# Reading a nanobody interface on a Bacillales protein

The nanobody covers a surface of helices, strands and loops on a group-specific protein from Bacillales, where acidic side chains lie beside nonpolar patches.

Target sequence: MFTVDNYIGSVKTNLEKQSDLLVSNLKRIFAYNFSTDIELLDFSAFIEPTRFELSIRMFSMDKEANEVFYGGNDTTVFAGSEEILPEIEYHQLNDGQLDDFFEFYEQNEETLFPQEQKVFTDWFSQCWKKAGGASLNLPSYFVFHDDYKSYDLNNNEWIDDEEKWS

Starting nanobody: EVQLVESGGGLVQAGGFLRLSCELRGSTLDNYAMAWFRQAPGKEREFVAGMKKSTYYAEFVKGRFTISRDNAKSTVYLQMSSLKPEDTAIYFCARSFFFSSNFYSERFHYWGRGTQVTVSS

Predicted structure:
């Protein structure tokens, strides 16, 4: 039988299995020689909830909401984007359970939605801090892809996405 | 609990325009992908337009239709212009699960009953 606590606990457990990989990738990226055109880092979570798939990509951005690319000759300069978590499965269902699960999800959506958001965000924020993100001195945000709000990793608060560009 | 209620359909001449509305009841629009689909008689349901923050359009409607939303009214709109007889269909509003990153119909859980659009020659 599906419960909110069991589902959220499962998500936490699956994400925790990926923490060492995420921290390692973040540490590697934080050592990059970032192009001076980069004004912030956007960490976008791409989720497929019908298959419980998550991937995360970092985008280097300017304040005009453009991805920054480096066209110069210095091969040590980084700009652009990079995958920091390859596709992982954050929950598992037995065969044939999908319809029953989404009925459960629908019935519990008001409770589940804020808890899911918090679980992903807290997990990423903890990994980002552990990897040394705060020492980078670049504005850095965690965002569910194409969402209206971004999580400010340095200030530990949600902001309207439009506030990143001002 | 969650309901999608479409309105604004009707009969219009080719070259005309209509604005469809979709009111989301029992929830807010904030973090959800919203989409319009259509189904003509004897055809499969097809994606027309969708939005979360960004907007997305099927190729057959680009430049003619505009999707928009009013979060305060929990309402999504489809502004249709330069209508053609082949646009005749039932238009359905749909809402995704939270976090969805694309607009395939199997990824939308909540559906309205649809509103008929008929474009005469």
């Amino acid at each position: 039988m599906f419960t909110v606590d069991n589902y959220i606990g499962s998500v936490k457990t699956n994400l925790e299995k990926q923490s060492d990989l995420l921290v390692s990738n973040l540490k590697r990226i934080f050592a990059y020689n970032f192009s001076t055109d980069i004004e912030l880092l956007d960490f976008s979570a791409f989720i497929e909830p019908t298959r419980f798939e998550l991937s995360i990509r970092m985008f280097s951005m300017d304040k005009e909401a453009n991805e920054v690319f480096y066209g110069g000759n210095d091969t040590t300069v980084f700009a652009g984007s990079e995958e920091i978590l390859p596709e992982i499965e954050y929950h598992q269902l037995n065969d044939g359970q999908l319809d029953d699960f989404f009925e459960f999800y629908e019935q519990n959506e008001e409770t589940l939605f804020p808890q899911e958001q918090k679980v992903f965000t807290d997990w990423f924020s903890q990994c980002w801090k552990k990897a040394g993100g705060a020492s980078l001195n670049l504005p850095s945000y965690f965002v569910f892809h194409d969402d209206y709000k971004s999580y400010d990793l340095n200030n530990n608060e949600w902001i309207d996405d439009e506030e990143k560009w001002s | 609990e969650v309901q999608l209620v479409e309105s604004g359909g009707g009969l219009v001449q080719a070259g005309g325009f209509l604005r469809l509305s979709c009111e989301l009841r029992g929830s807010t629009l904030d973090n959800y992908a919203m989409a319009w689909f259509r189904q003509a008689p004897g055809k499969e349901r097809e994606f027309v337009a969708g939005m979360k923050k960004s907007t997305y359009y099927a190729e057959f409607v680009k430049g003619r239709f505009t999707i928009s939303r009013d979060n305060a009214k929990s309402t999504v709109y489809l502004q249709m212009s330069s209508l053609k007889p082949e646009d005749t269909a039932i238009y359905f509003c749909a809402r995704s699960f939270f976090f969805s990153s694309n607009f395939y119909s199997e990824r939308f859980h909540y559906w309205g009953r649809g509103t008929q659009v008929t474009v005469s020659s």

Every structure and outcome here reflects how a structure prediction model sees the interface, not a laboratory measurement. Numbering runs sequentially along each chain, without an antibody scheme. Target residues are marked "target"; all others belong to the binder. Each candidate is made from and compared with the reference, the best design so far.

## The CDR loops against the target's helices and loops

Problem 1. In CDR3, F98 rests against target F113, while Y110 touches target E106 and hydrogen-bonds to target E109. What does F98S/Y110F do?

Solution. The modelled interaction gets weaker, and the starting design remains the reference. The candidate cannot be placed reliably, so the effects of losing a ring and a hydroxyl stay unresolved.

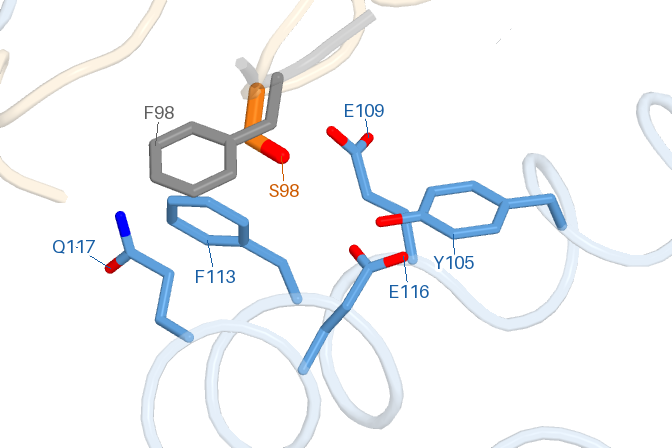
F98S near target Y105, E109 and F113, with the old side chain gray, the new one orange and target residues blue. Only one of the repeated predictions is pictured each time, with dashes for its possible hydrogen bonds; some don't hold up in repeat predictions, and the text doesn't count them.

Problem 2. F98 touches target F113, and F99 nestles among target I47, E116, Q117, F120 and F144. How does F98H/F99Y fare?

Solution. It is predicted to diminish binding. Its contacts are uncertain, though more polar rings may suit these largely nonpolar surroundings poorly.

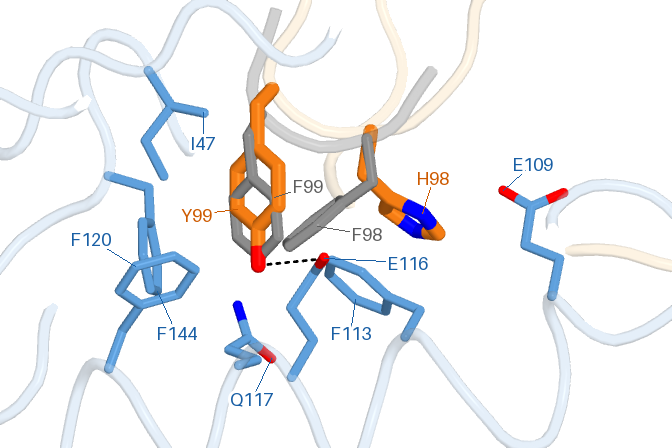
F98H/F99Y with target I47, F113, F120 and F144.

Problem 3. N31 in CDR1 meets target F113, and F99 occupies the patch around target F144. What follows from N31D/F99I?

Solution. A large predicted loss follows, without a dependable structure. Added negative charge near an acidic surface could be responsible, as could isoleucine's branching close to the backbone.

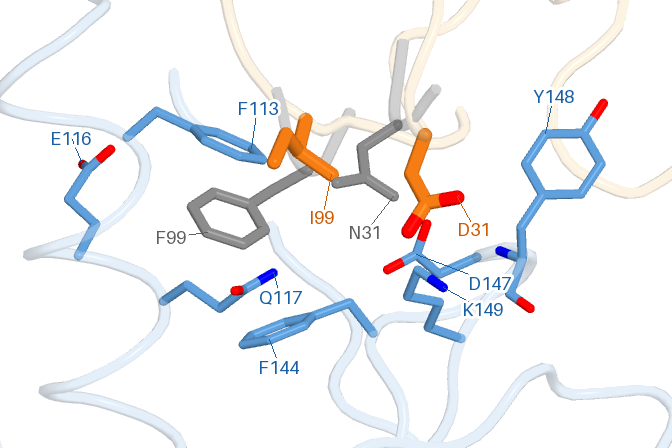
N31D/F99I laid onto the reference pose, with target F113, E116, Q117 and F144.

Problem 4. K52 in CDR2 lies against target D146 and D147 and has a backbone hydrogen bond with target Y148. R107 in CDR3 forms a salt bridge with target E48. What about K52N/R107H?

Solution. The modelled interaction gets much weaker, and the placement is unclear. Both edits remove positive charge near acids, but neither can be blamed individually.

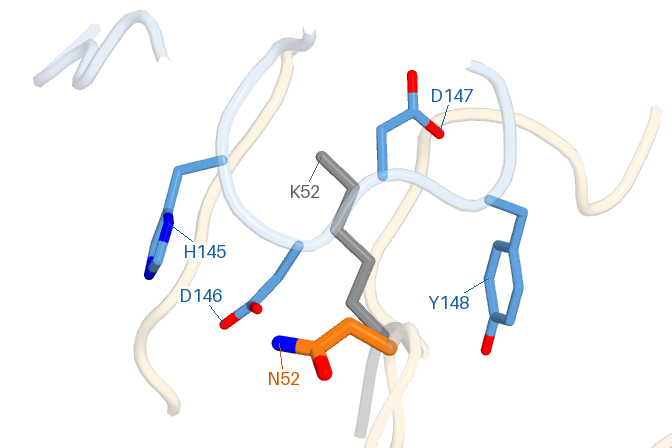
K52N beside target D146, D147 and Y148.

Problem 5. K52 borders target D146 and D147, while F99 contacts the patch around target I47. How does K52L/F99Y compare?

Solution. The result is a predicted loss, with no trustworthy geometry. Both candidates containing F99Y fall behind, which casts suspicion on the hydroxyl without isolating it.

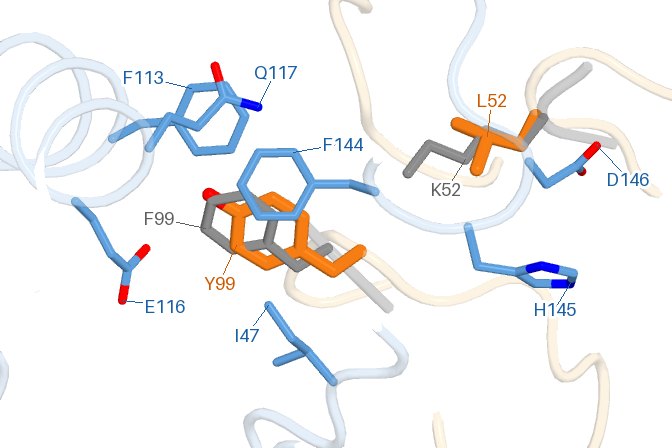
K52L/F99Y with target I47, F144, H145 and D146.

Problem 6. F98 and F99 reach target F113 and F144, respectively. What happens with the valines of F98V/F99V?

Solution. Binding is predicted to diminish. No reliable arrangement emerges, but valine may be too short to fill the space around position 99.

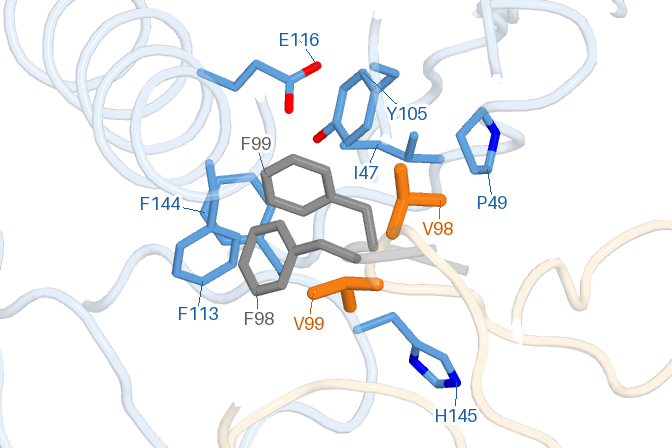
F98V/F99V superimposed on the reference pose, with target I47, F113 and F144.

Problem 7. S54 in CDR2 hydrogen-bonds to target D146, and F97 in CDR3 sits against target P49, T50, F102 and Y105. What does S54N/F97N bring?

Solution. It brings a large predicted loss and an uncertain pose. Replacing a well-surrounded ring at position 97 with a small amide plausibly sacrifices nonpolar packing.

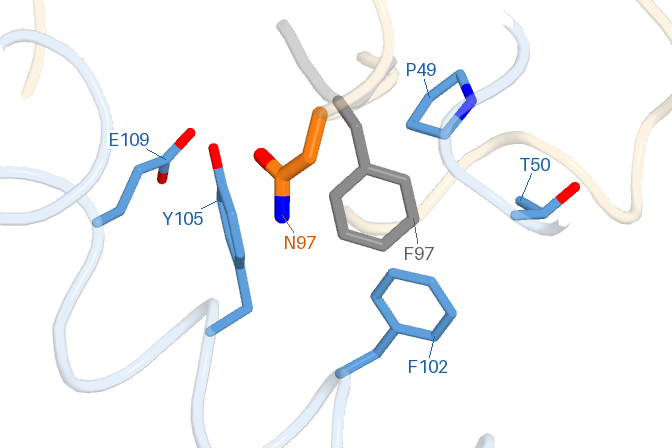
F97N laid onto the reference pose, with target P49, T50, F102 and Y105.

Problem 8. Y32 in CDR1 touches and hydrogen-bonds to target E109, and F98 meets target F113. How does Y32D/F98Y do?

Solution. The modelled interaction becomes far weaker. The new contacts cannot be established, although aspartate at position 32 might repel target E109.

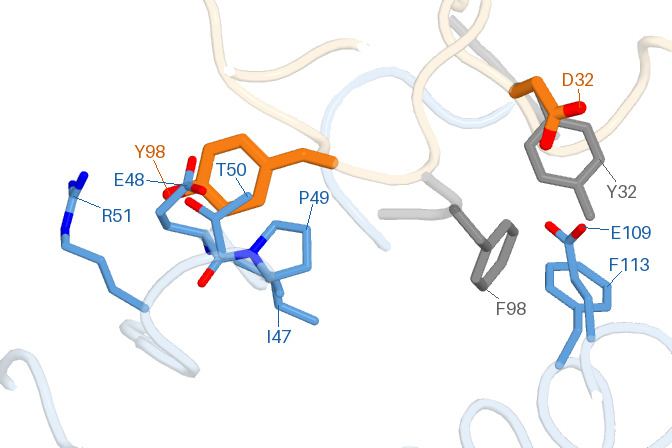
Y32D/F98Y overlaid on the reference pose, with target P49, E109 and F113.

Problem 9. In CDR3, R95 forms a salt bridge with target E109, and S101 hydrogen-bonds to the backbone of target I47. What is the effect of R95S/S101A?

Solution. It is predicted to diminish binding sharply, leaving the pose in doubt. The missing charge, the missing hydroxyl or both may matter.

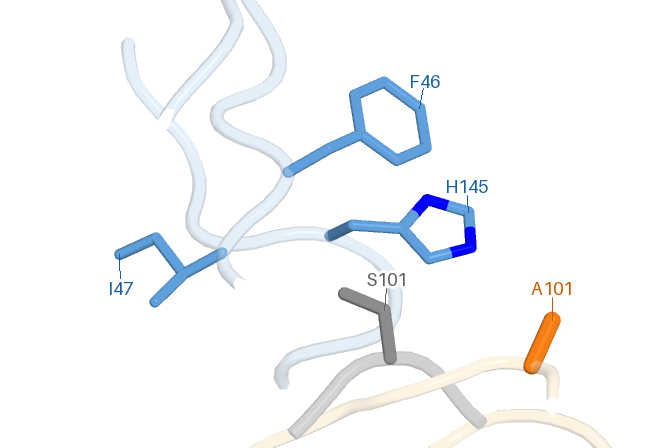
S101A placed on the reference pose, with target F46, I47 and H145.

## The interface edges and the segment around target E48

Problem 10. In CDR3, N102 only grazes target E48, and Y104 has no consistent partner. What does N102S/Y104R change?

Solution. The modelled interaction gets stronger, and both edits enter the reference. S102 still only grazes target E48 and R104 finds no steady partner, while S100 now meets target P49. The edited residues' contacts do not explain the gain; the loop may settle differently.

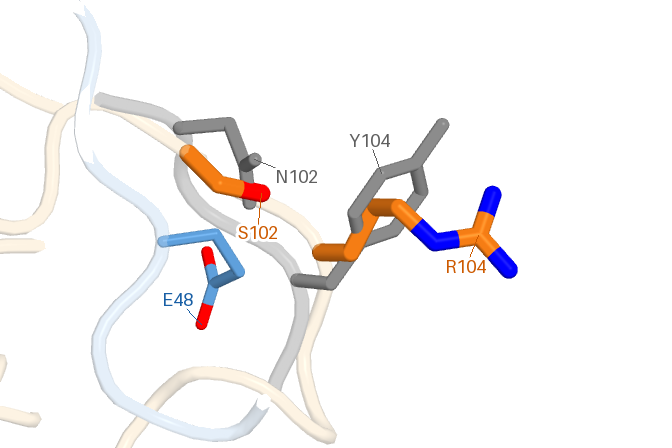
N102S/Y104R with target E48.

Problem 11. Y32 now simply rests against target E109, and S54 hydrogen-bonds to target D146. How does Y32F/S54T compare?

Solution. Predicted binding is essentially unchanged, so the reference stays. T54 keeps the hydrogen bonds and adds packing against target D146, whereas F32 hardly reaches target E109. These small shifts may offset each other.

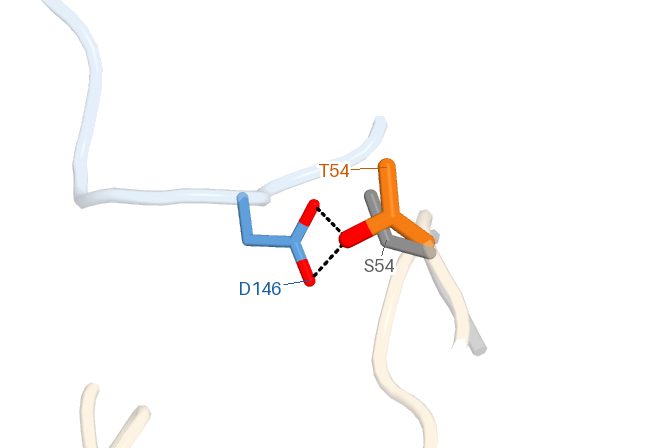
S54T beside target D146.

Problem 12. F99 contacts target I47, E116, Q117, F120 and F144. R107 pairs with target E48 but also lies near the positive target R51. What comes of F99L/R107Q?

Solution. A large predicted gain makes this the reference. L99 retains target I47, F120 and F144. Q107 packs against and hydrogen-bonds to target E48 and T50, also bonding to the latter's backbone. Elsewhere, K52 bonds to the backbone of target H145, S101 meets target F46, and S102 bonds to target E48.

Glutamine probably relieves repulsion while supplying hydrogen bonds, and leucine may fit where isoleucine and valine, which branch nearer the backbone, do not. The credit belongs to the pair.

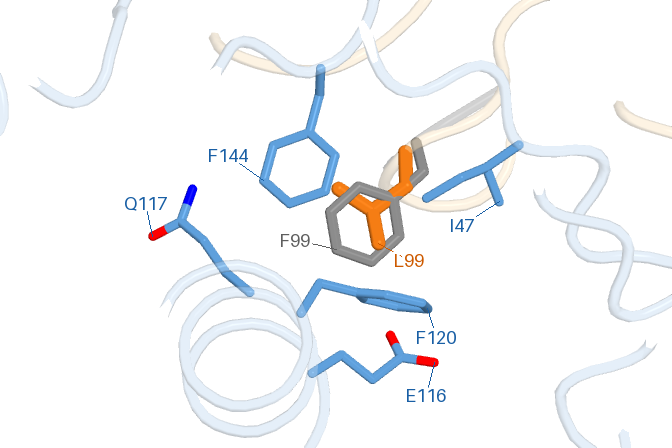
F99L among target I47, E116, Q117, F120 and F144.

Problem 13. R104 now sits near the like charge of target R51, with which the binder's E106 forms a salt bridge. What does R104N/E106H do?

Solution. The modelled interaction gets much weaker. Neither new residue holds a steady contact, and S102 loses its bond to target E48, among other shifts. Losing the salt bridge likely outweighs any relief from repulsion.

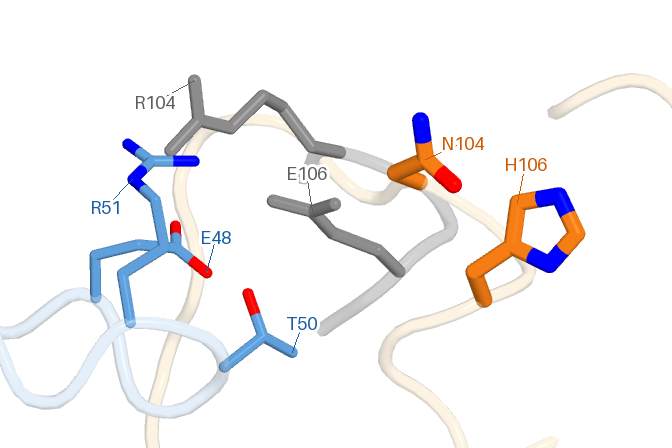
R104N/E106H with target E48, T50 and R51.

Problem 14. T28 in CDR1 has no lasting contact, while Q107 hydrogen-bonds to target E48 and T50. How does T28N/Q107L fare?

Solution. It is predicted to diminish binding. L107 lies against target E48, P49 and T50 without hydrogen bonds, and the binder's E106 loses its salt bridge. Packing alone seems a poor substitute at this polar site.

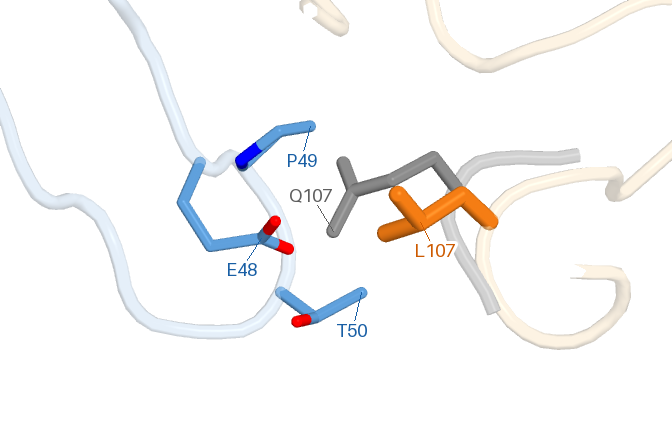
Q107L against target E48, P49 and T50.

## The helical face and the loop around target D146

Problem 15. In CDR3, S100 touches target P49, and H109 touches and hydrogen-bonds to target E106. What follows from S100A/H109R?

Solution. The pair is predicted to boost binding and is carried forward. A100 keeps target P49, and R109 forms a salt bridge with target E106, to which Y110 now hydrogen-bonds. The binder's E106 also bonds to target T50. Charge pairing is a plausible cause, though alanine may contribute.

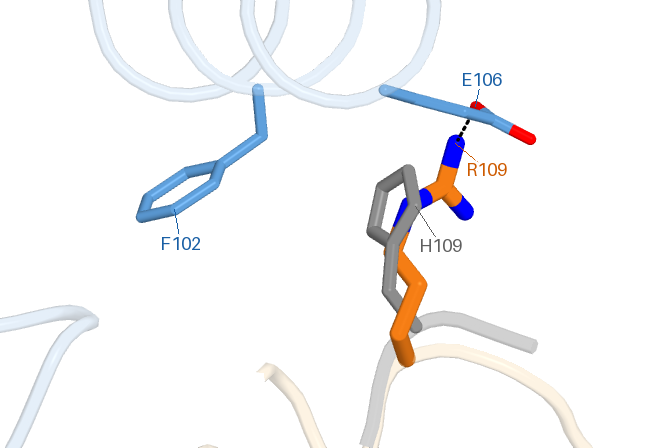
H109R with target F102 and E106.

Problem 16. S54 hydrogen-bonds to target D146, and F103 in CDR3 has no regular partner. What about S54N/F103Y?

Solution. The modelled interaction strengthens, and the reference takes both edits. N54 preserves the hydrogen bonds, Y103 brushes target D146, K52 gains a salt bridge with target D147, and L99 reaches target Q117. The benefit may be indirect. Since S54N is tolerated here, F97N looks the likelier cause of candidate 7's loss.

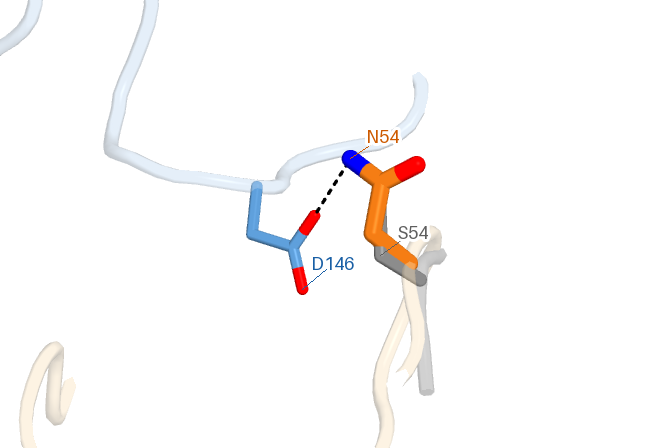
S54N beside target D146.

Problem 17. F98 now lies against target Y105, F113 and Q117, and S102 hydrogen-bonds to target E48. What does F98Q/S102D bring?

Solution. The predicted loss is large. Q98 keeps only target F113, D102 puts negative charge beside target E48, and Q107 loses its bond to that glutamate. Repulsion probably disrupts this polar network.

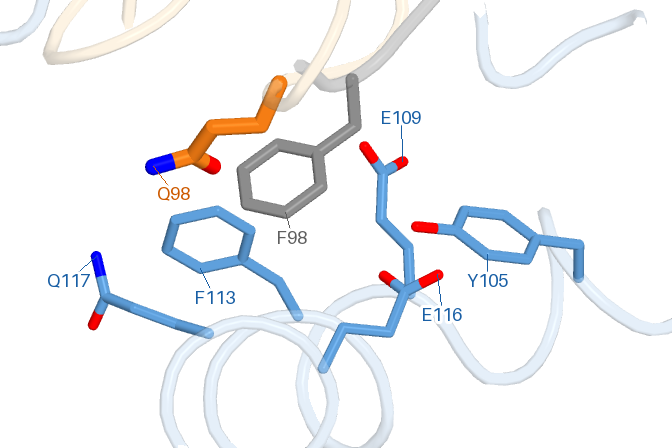
F98Q near target Y105, F113 and Q117.

Problem 18. F98 touches target Y105, F113 and Q117, while Q107 packs against and bonds to target E48 and T50. How does F98G/Q107N compare?

Solution. Predicted binding holds about level, and the reference is kept. G98 scarcely reaches the target, but N107 retains hydrogen bonds to target E48 and T50. N31 and Y32 now meet target F113, perhaps compensating for the missing ring.

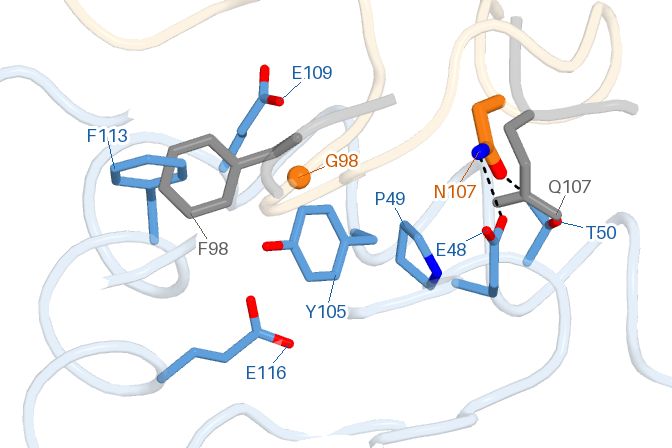
F98G/Q107N with target E48, T50, Y105 and F113.

## The whole interface

Candidate 16 is the best overall, carrying S54N/F99L/S100A/N102S/F103Y/Y104R/R107Q/H109R. Its modelled interaction is far stronger than the starting design's, and its interface is predicted with confidence.

Final nanobody: EVQLVESGGGLVQAGGFLRLSCELRGSTLDNYAMAWFRQAPGKEREFVAGMKKNTYYAEFVKGRFTISRDNAKSTVYLQMSSLKPEDTAIYFCARSFFLASSYRSEQFRYWGRGTQVTVSS

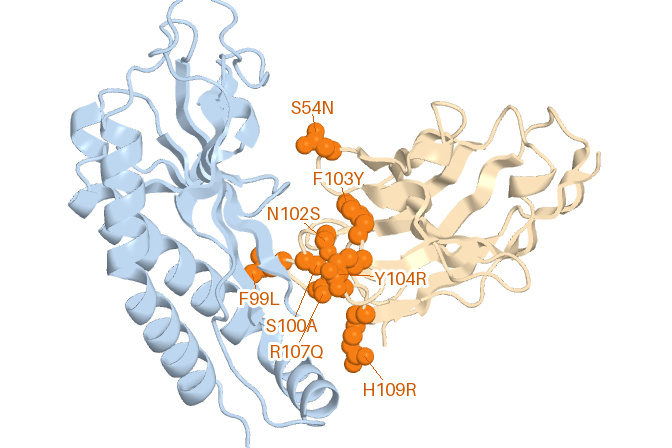
The final complex, with the target pale blue, the binder pale orange and side chains that differ from the start as orange spheres.

The predictions favor a nonpolar CDR3 core flanked by well-matched polar groups. The core has an aromatic ring at 97 against target P49 and F102, and leucine at 99 against target I47 and F144. The ring at 98 appears dispensable in at least one setting.

Around the core, they favor serine at 101 for the backbone of target I47, serine at 102 for target E48, and a neutral amide at 107 for target E48 and T50. Opposite charges pair the binder's E106 with target R51, R109 with target E106, K52 with target D147, and K53 with target D161. Position 54 accepts several small hydrogen-bonding side chains beside target D146.

Because the edits come in pairs, the cautions are inferences: avoid acids at 31, 32 and 102, a small polar residue at 97, tyrosine, isoleucine or valine at 99, and leucine at 107. The predictions also disfavor removing the charge at binder positions 52 or 106, or giving up R95 and S101 together.